# Side-chain changes in a nanobody modelled against a Bacteroidota nucleotidyl transferase domain-containing protein

Target sequence: MILAAGRGLRMMPLTTNTSKAMIQFNNAMLIGNSLKQLKKLDFESISITVGYKGAELAEYAIKEGVHNVFNTNEKGNSWWLYNTLLQQLDEPLLVLTCDNIVEIDLEWISEQYAKLNSPTCMLIPVKPIKGIEGDFIQTENNQITTLSRTEETPIYGSGIQVLNPKKINDSTEKAENFYDVWQQLMKQNLLFASEAYTKTWFSINTEQQLHTAEKLYT

Starting nanobody (VHH) sequence: QVQLQESGGGLVQPGGSLRLSCAASGFTFSEDDMYWVRQAPEKGLEWVSTIKKDSITTYYKDSVKGRFTVSRDNAKNTLYLQMNSLKPEDAAQYYCARQISLTYSDYYRGQGTQVTVSS

Structure prediction before any mutation:
């Protein structure tokens, strides 16, 4: 699942008339790098969420071989977990965001997930990058105990997670955003973190970060 | 708990003015960028304005530039939108907004305040 429905408020005015996923990055759409990598991997299906300008993004995504498009316009980023056919899926689902430039190491991710005994939800943290904000993570034996915007730790959220939608539905009340889903899972000791991801990762949430990324990853 | 409460909406004639306010609590207001968004009937959520935490750097949707002015008072934890030369197309529910998670592009908004422009 690629989360691509975000309005991109932090990138305004650049996103005034276009979705964040379709913003130009190195002569391509921002989402295009992730889709290109996912097509080369052995997934049973590739899905995206779309929102503002969703028809244009859906057309592009279908042409690129995406199997399912979920319209989550004006819904929160976790709404689809509770309100689509995916709510019954009793299998691990890799969740990404279009905001990231990432080298996807599915083999490493799968090994981390298995090592933690296939938890209900595993966040994949990264080391903080100067100038990029994030939700800092505290752990005890790979169990996430705290998510904080302000209490700095050596790791924070990357936007990459592996989750089981059926197990989430069985253990949580419906929530429209992942922050509330994660809070519920933490209270039950069902939210885990892998080791810090060491492959390429960068987050594009502002126009300045877009320009920085174009300089670093051209 | 984060709370955003918009006020100052109402009925105004074309060419009129309104000043919206957003009272914020439950977070460090002075450390966050703030946004105004609006929603007209049968339309999606539309970005209107941004003000950075420095209280100086501002951005506007092209259709409102020169007519709308965003400002903030960090001492009062309050965001403002001064709307002048109002047009019928400005009629909408107006919300102030703040990011919920810094990991995902998600935002928190209040209940909004209605702006109606009648000809």
């Amino acid at each position: 699942m690629i989360l691509a429905a975000g309005r991109g408020l932090r990138m305004m005015p650049l996103t005034t008339n276009t979705s964040k996923a379709m913003i130009q990055f190195n002569n391509a759409m921002l989402i295009g790098n992730s889709l290109k990598q996912l097509k080369k991997l052995d997934f049973e299906s590739i899905s995206i969420t779309v929102g503002y300008k969703g028809a244009e993004l859906a057309e592009y995504a279908i042409k690129e071989g995406v199997h399912n498009v979920f319209n989550t316009n004006e819904k929160g980023n976790s709404w689809w977990l509770y309100n689509t056919l995916l709510q019954q899926l009793d299998e691990p689902l890799l969740v990404l965001t279009c905001d990231n430039i990432v080298e996807i190491d599915l083999e490493w991710i799968s090994e981390q997930y298995a090592k933690l005994n296939s938890p209900t939800c595993m966040l994949i943290p990264v080391k903080p990058i100067k100038g990029i904000e994030g939700d800092f993570i505290q752990t005890e034996n790979n169990q996430i105990t705290t998510l904080s915007r302000t209490e700095e730790t050596p790791i924070y959220g990357s936007g990459i997670q592996v989750l089981n939608p059926k197990k989430i539905n069985d253990s949580t009340e419906k929530a429209e955003n992942f922050y509330d889903v994660w809070q519920q899972l933490m209270k039950q000791n069902l939210l885990f973190a892998s080791e810090a991801y060491t492959k390429t990762w960068f987050s594009i949430n502002t126009e300045q970060q877009l320009h920085t990324a174009e300089k670093l990853y051209t | 708990q984060v709370q955003l409460q918009e006020s100052g909406g109402g009925l105004v004639q074309p060419g009129g003015s309104l000043r919206l306010s957003c009272a914020a609590s439950g977070f460090t207001f002075s450390e966050d960028d703030m946004y105004w968004v609006r929603q007209a009937p049968e339309k999606g959520l539309e970005w209107v304005s941004t003000i950075k935490k420095d209280s100086i750097t501002t951005y506007y949707k092209d259709s409102v530039k020169g007519r709308f002015t965003v400002s903030r008072d960090n001492a009062k934890n309050t965001l403002y939108l001064q709307m002048n030369s109002l047009k019928p197309e400005d009629a909408a529910q107006y919300y102030c907004a703040r990011q919920i998670s810094l990991t995902y592009s998600d935002y928190y908004r209040g209940q909004g305040t209605q702006v109606t422009v009648s000809s």

The site on the target includes a stretch from Gly6 to Pro13, an acidic loop from Glu133 to Asp135, the basic Arg149, and a largely nonpolar pocket lined by Leu3, Thr97, Gly159, Phe178 and Trp182. The nanobody meets it mainly through CDR3, while framework residues Val37 and Trp47 cover target Leu9. Numbering is sequential along each chain and follows no antibody scheme.

All structures and effects on binding here are computed, not measured. Each step is compared with the reference, the best design so far, which is initially the starting nanobody.

## Step 1: Lysine in place of Tyr104

Lysine in place of Tyr104, in CDR3, is predicted to weaken binding. The tyrosine fills the target's pocket and hydrogen-bonds to its Gln161 and Gly159 backbone. The variant cannot be positioned reliably, but a flexible, charged chain is probably a poor substitute for a ring among nonpolar neighbours.

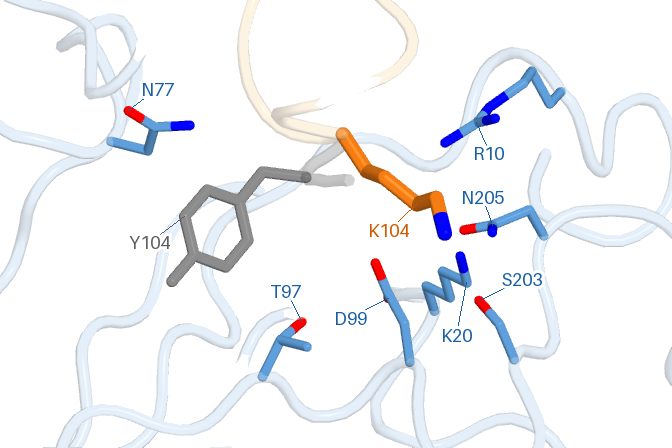
Lysine (orange) in place of Tyr104 (gray), with the variant laid onto the reference pose and target residues, including Thr97 and Asp99, in blue. Only one of the repeated predictions is pictured each time, with dashes for its possible hydrogen bonds; the text counts only contacts that most of the models share.

## Step 2: Glycine in place of Tyr104

With glycine in place of Tyr104, the modelled interface deteriorates. The new contacts are uncertain, but glycine has no side chain to fill the pocket. Since it adds no charge, losing the tyrosine appears costly in itself.

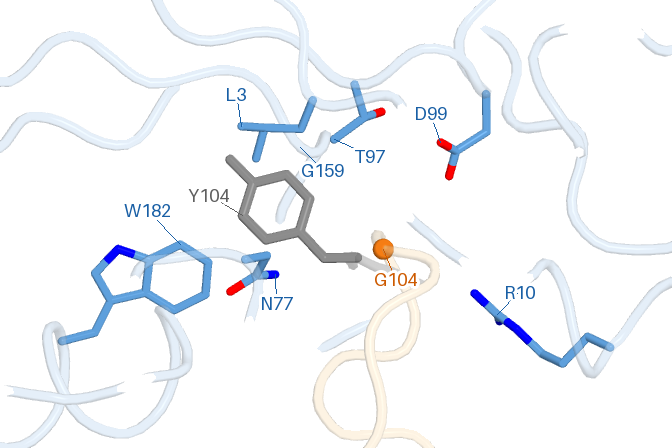
Glycine in place of Tyr104, with target Leu3, Thr97, Gly159 and Trp182.

## Step 3: Threonine in place of Tyr35, glycine in place of Ser105

Threonine in place of Tyr35 in CDR1, together with glycine in place of Ser105 in CDR3, reduces predicted binding. In the reference, Tyr35 rests against target Leu9 and Arg10, and Ser105 hydrogen-bonds to target Asp99. No dependable structure emerges for the variant, and either change could be responsible.

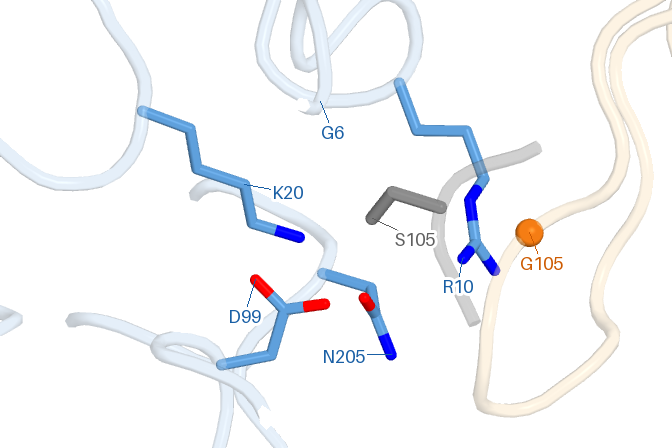
Glycine in place of Ser105, with target Gly6, Arg10 and Asp99.

## Step 4: Valine in place of Tyr35

Predicted binding is reduced by valine in place of Tyr35. The variant's placement is unresolved. Valine is nonpolar but short, like threonine, so both may lack the reach and flat surface with which tyrosine covers target Leu9 and Arg10.

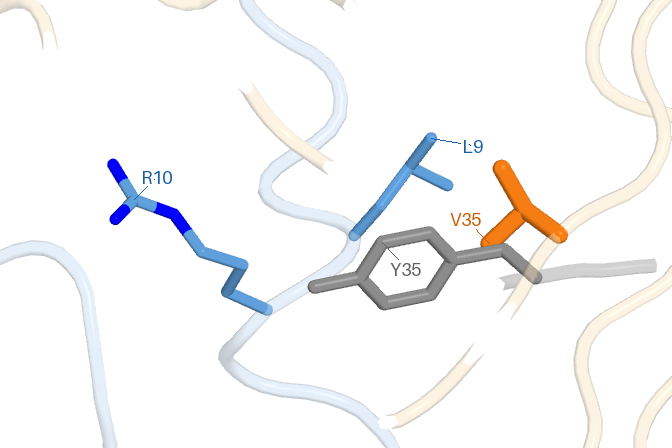
Valine in place of Tyr35, with target Leu9 and Arg10.

## Step 5: Tyrosine in place of Asp32

With tyrosine in place of Asp32, in CDR1, the modelled interface improves. The aspartate forms a salt bridge with target Arg149, whereas the tyrosine lies against that residue. An aromatic ring can offer arginine a broad surface at a lower cost in shed water than a carboxylate, which may explain the gain.

Elsewhere, binder Thr103 gains contact with target Trp182, and binder Asp106 a hydrogen bond to target Asn77. Binder Gln99 and Ile100 lose backbone hydrogen bonds to Arg149, and binder Tyr35 leaves target Arg10. This variant becomes the reference.

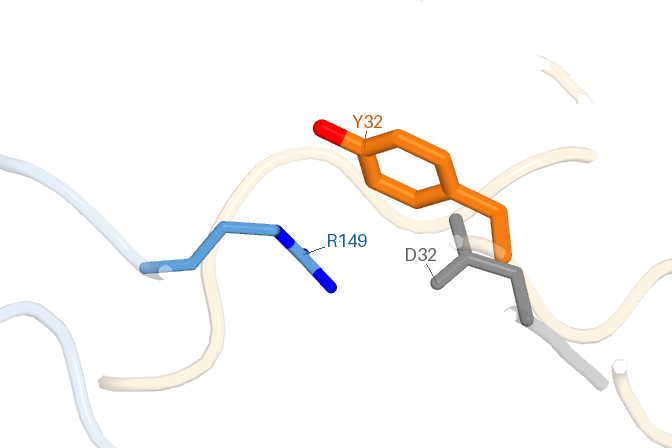
Tyrosine in place of Asp32, with target Arg149.

## Step 6: Tyrosine in place of Ser101

Tyrosine in place of Ser101, in CDR3, is predicted to weaken binding. In the current reference, the serine only grazes target Arg10, Asp135 and Tyr179. Any spare room may be too small for a ring, although the variant's structure is too uncertain to show this.

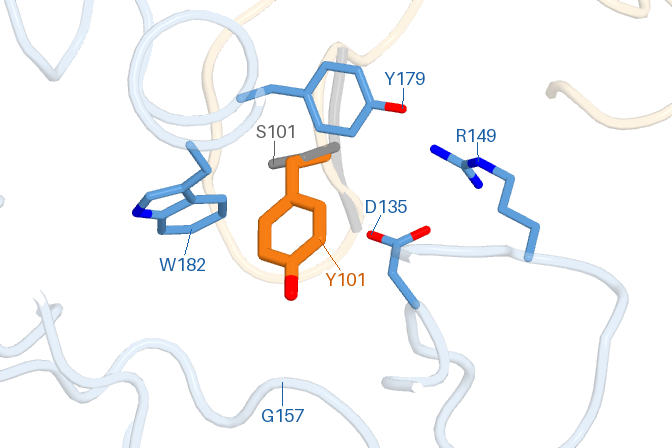
Tyrosine in place of Ser101, with target Asp135, Arg149, Tyr179 and Trp182.

## Step 7: Histidine in place of Ser101

Histidine in place of Ser101 reduces predicted binding. What replaces the serine's light contacts cannot be established. Two chemically different rings now fare poorly here, suggesting a limit of size or shape.

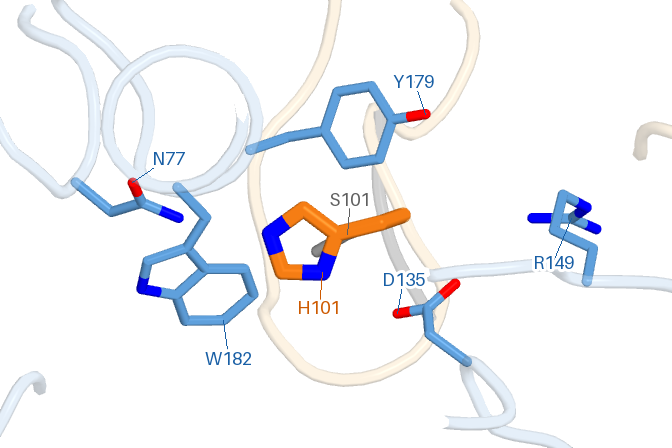
Histidine in place of Ser101, with target Asp135, Arg149, Tyr179 and Trp182.

## Step 8: Phenylalanine in place of Tyr104, glycine in place of Asp106

With phenylalanine in place of Tyr104 and glycine in place of Asp106, both in CDR3, the modelled interface deteriorates sharply. Phenylalanine keeps the ring but lacks the hydroxyl that bonds to target Gly159 and Gln161. Glycine removes a side chain that touches and hydrogen-bonds to target Asn77, and may also loosen the loop. The variant has no trustworthy bound arrangement, and the large loss cannot be divided between the changes.

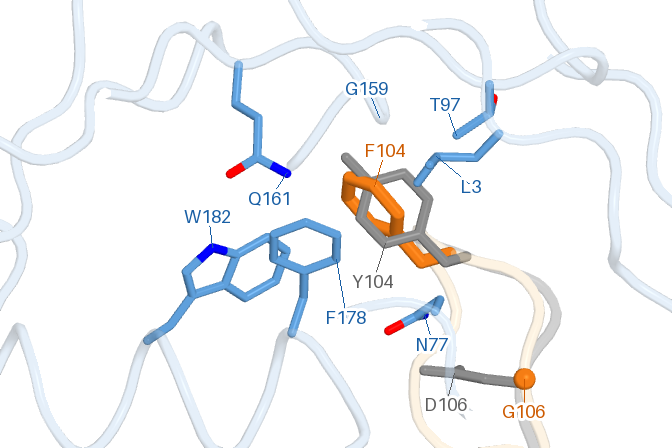
Phenylalanine in place of Tyr104 and glycine in place of Asp106, with target Asn77, Gly159, Gln161 and Phe178.

## Step 9: Valine in place of Leu102

Valine in place of Leu102, in CDR3, lowers predicted binding. The leucine lies along target Glu133, Gly134 and Arg149, while its backbone hydrogen-bonds to target Arg10 and Asp135. Valine is shorter and branches nearer the backbone, which might unsettle this version of the loop, but without a reliable structure the cause stays open.

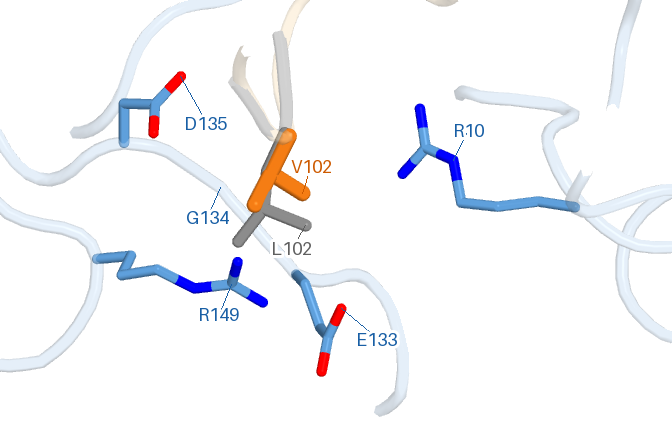
Valine in place of Leu102, with target Glu133, Gly134, Asp135 and Arg149.

## Step 10: Threonine in place of Gln99, aspartate in place of Ser105

Threonine in place of Gln99 and aspartate in place of Ser105, both in CDR3, are together predicted to strengthen binding. Thr99 stays against target Arg10, giving up glutamine's hydrogen bond to it and forming one to target Arg149. Asp105 loses serine's bond to target Asp99, instead touching target Gly6 and hydrogen-bonding to the backbone of Arg7 and Gly8. The backbone of binder Tyr104 also gains a bond to Arg10.

Backbone NH groups in glycine-rich loops often cradle anions, so a carboxylate plausibly suits this spot, but neither change can be credited alone. Both join Tyr32 in the reference.

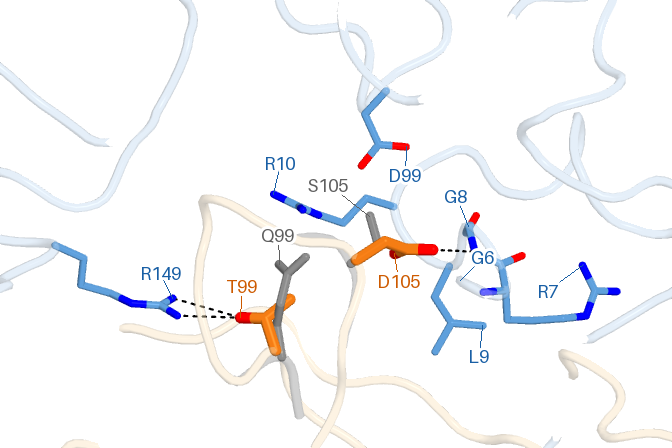
Aspartate in place of Ser105 and threonine in place of Gln99, with target Gly6 to Arg10, Asp99 and Arg149.

## Step 11: Threonine in place of Ser101

Predicted binding is improved by threonine in place of Ser101. Where serine merely brushes its neighbours, threonine settles against target Tyr179. One extra methyl group seems to fill a space too tight for tyrosine or histidine. Thr101 is carried forward.

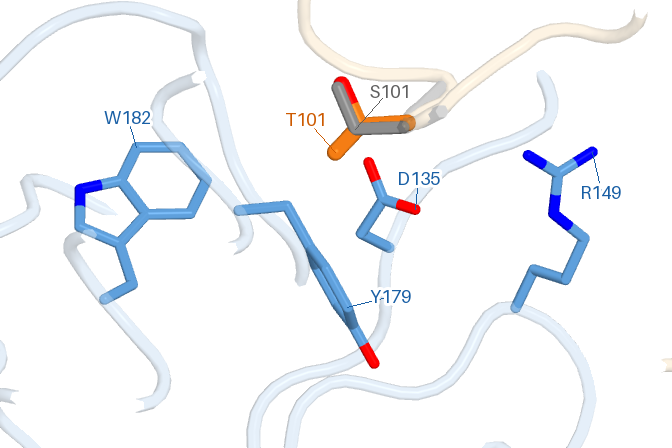
Threonine in place of Ser101, with target Asp135, Arg149, Tyr179 and Trp182.

## Step 12: Aspartate in place of Tyr32

With aspartate in place of Tyr32, the modelled interface deteriorates. The salt bridge to target Arg149 returns, along with hydrogen bonds to it from the backbone of binder Thr99 and Ile100. As in step 5, the ring's packing appears to be worth more than these polar contacts, perhaps because they compete with water. The reference keeps Tyr32.

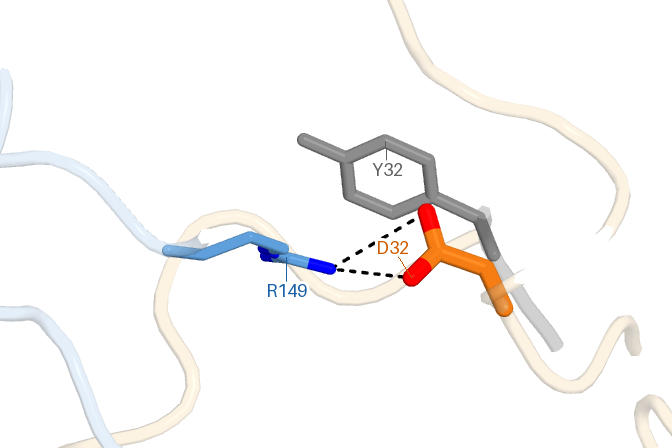
Aspartate in place of Tyr32, with target Arg149.

## Step 13: Valine in place of Leu102

Valine in place of Leu102, now alongside binder Thr99, Thr101 and Asp105, leaves predicted binding essentially unchanged. Valine keeps leucine's contacts, adding packing against target Asp135 and a backbone hydrogen bond to target Asn205, while binder Thr103 loses touch with target Gly157. The contrast with step 9 suggests that tolerance depends on the surrounding loop. Leu102 stays.

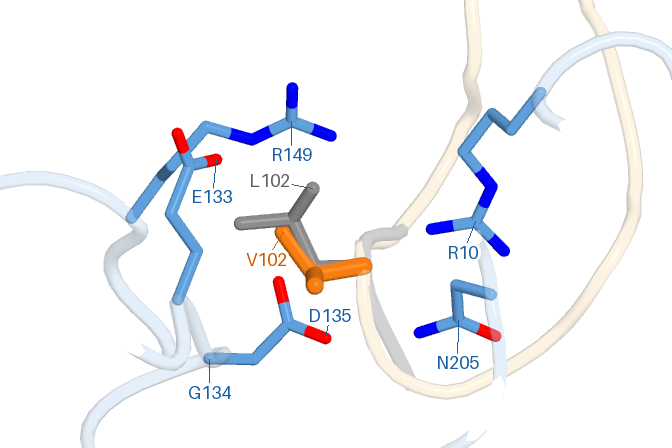
Valine in place of Leu102, with target Glu133 to Asp135, Arg149 and Asn205.

## Step 14: Aspartate in place of Glu31

Aspartate in place of Glu31, in CDR1, makes little difference to predicted binding. Glutamate only skims target Thr150, and aspartate is similarly peripheral to target Arg149 and Thr150. With the charge preserved and little contact at stake, chain length seems unimportant. The reference retains Glu31.

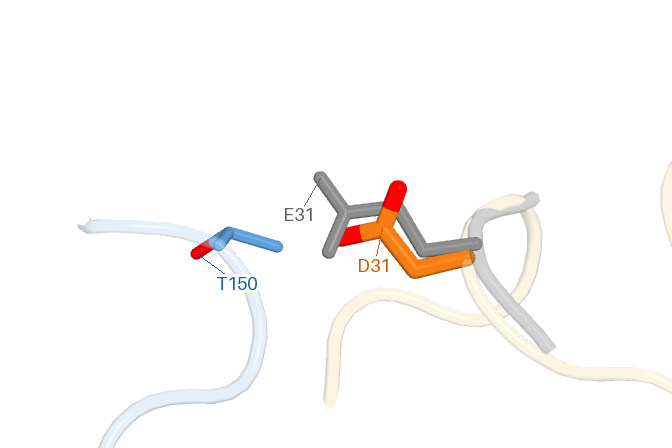
Aspartate in place of Glu31, with target Thr150.

## Step 15: Glutamine in place of Leu102

Predicted binding stays about level with glutamine in place of Leu102. Glutamine preserves leucine's packing and backbone bonds, and its amide adds hydrogen bonds to target Arg10 and Glu133. Binder Arg98 no longer sits close to the like-charged target Arg149, but binder Thr99 loses its bond to Arg149, and binder Thr103 its contact with target Gly157. Gains and losses may cancel, and Leu102 remains.

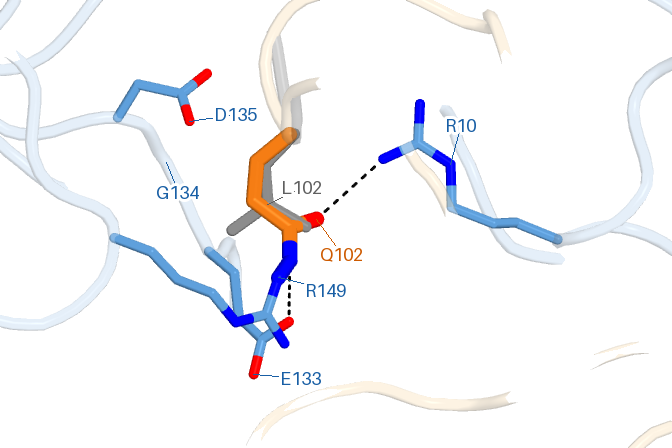
Glutamine in place of Leu102, with target Arg10, Glu133 to Asp135 and Arg149.

## The design with Tyr32, Thr99, Thr101 and Asp105

The best design is the reference from step 11. Its predicted binding is greatly improved over the start, and its interface is modelled with moderate confidence.

Final nanobody sequence: QVQLQESGGGLVQPGGSLRLSCAASGFTFSEYDMYWVRQAPEKGLEWVSTIKKDSITTYYKDSVKGRFTVSRDNAKNTLYLQMNSLKPEDAAQYYCARTITLTYDDYYRGQGTQVTVSS

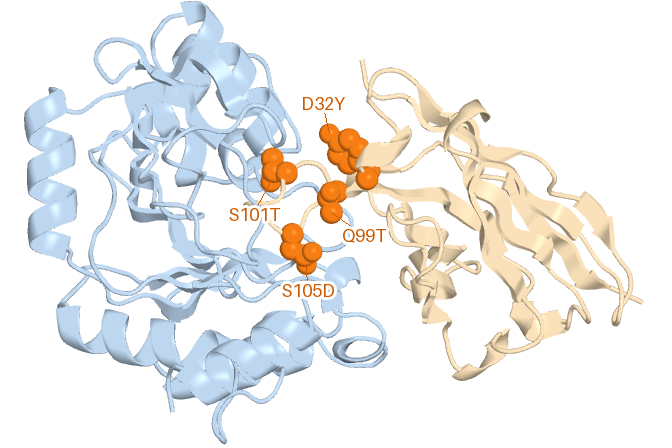
The whole final complex, with the target pale blue, the nanobody pale orange and side chains that differ from the start as orange spheres.

## What this target wants from a binder

The predictions favor an interface carried by CDR3, with binder Tyr104 supplying both a ring and a hydroxyl to the target's pocket. They favor a small, branched threonine at 101 against target Tyr179 and, as a pair, threonine at 99 and aspartate at 105, the latter facing the backbone of target Arg7 and Gly8. In CDR1, tyrosine is preferred at 32, against target Arg149, and at 35, against target Leu9.

Binder position 31 accepts either acidic residue, and position 102 accepts leucine, valine or glutamine in the final loop. The predictions argue against lysine or glycine at 104, rings at 101, short side chains at 35 and aspartate at 32, and most strongly against removing the Tyr104 hydroxyl and the Asp106 side chain together.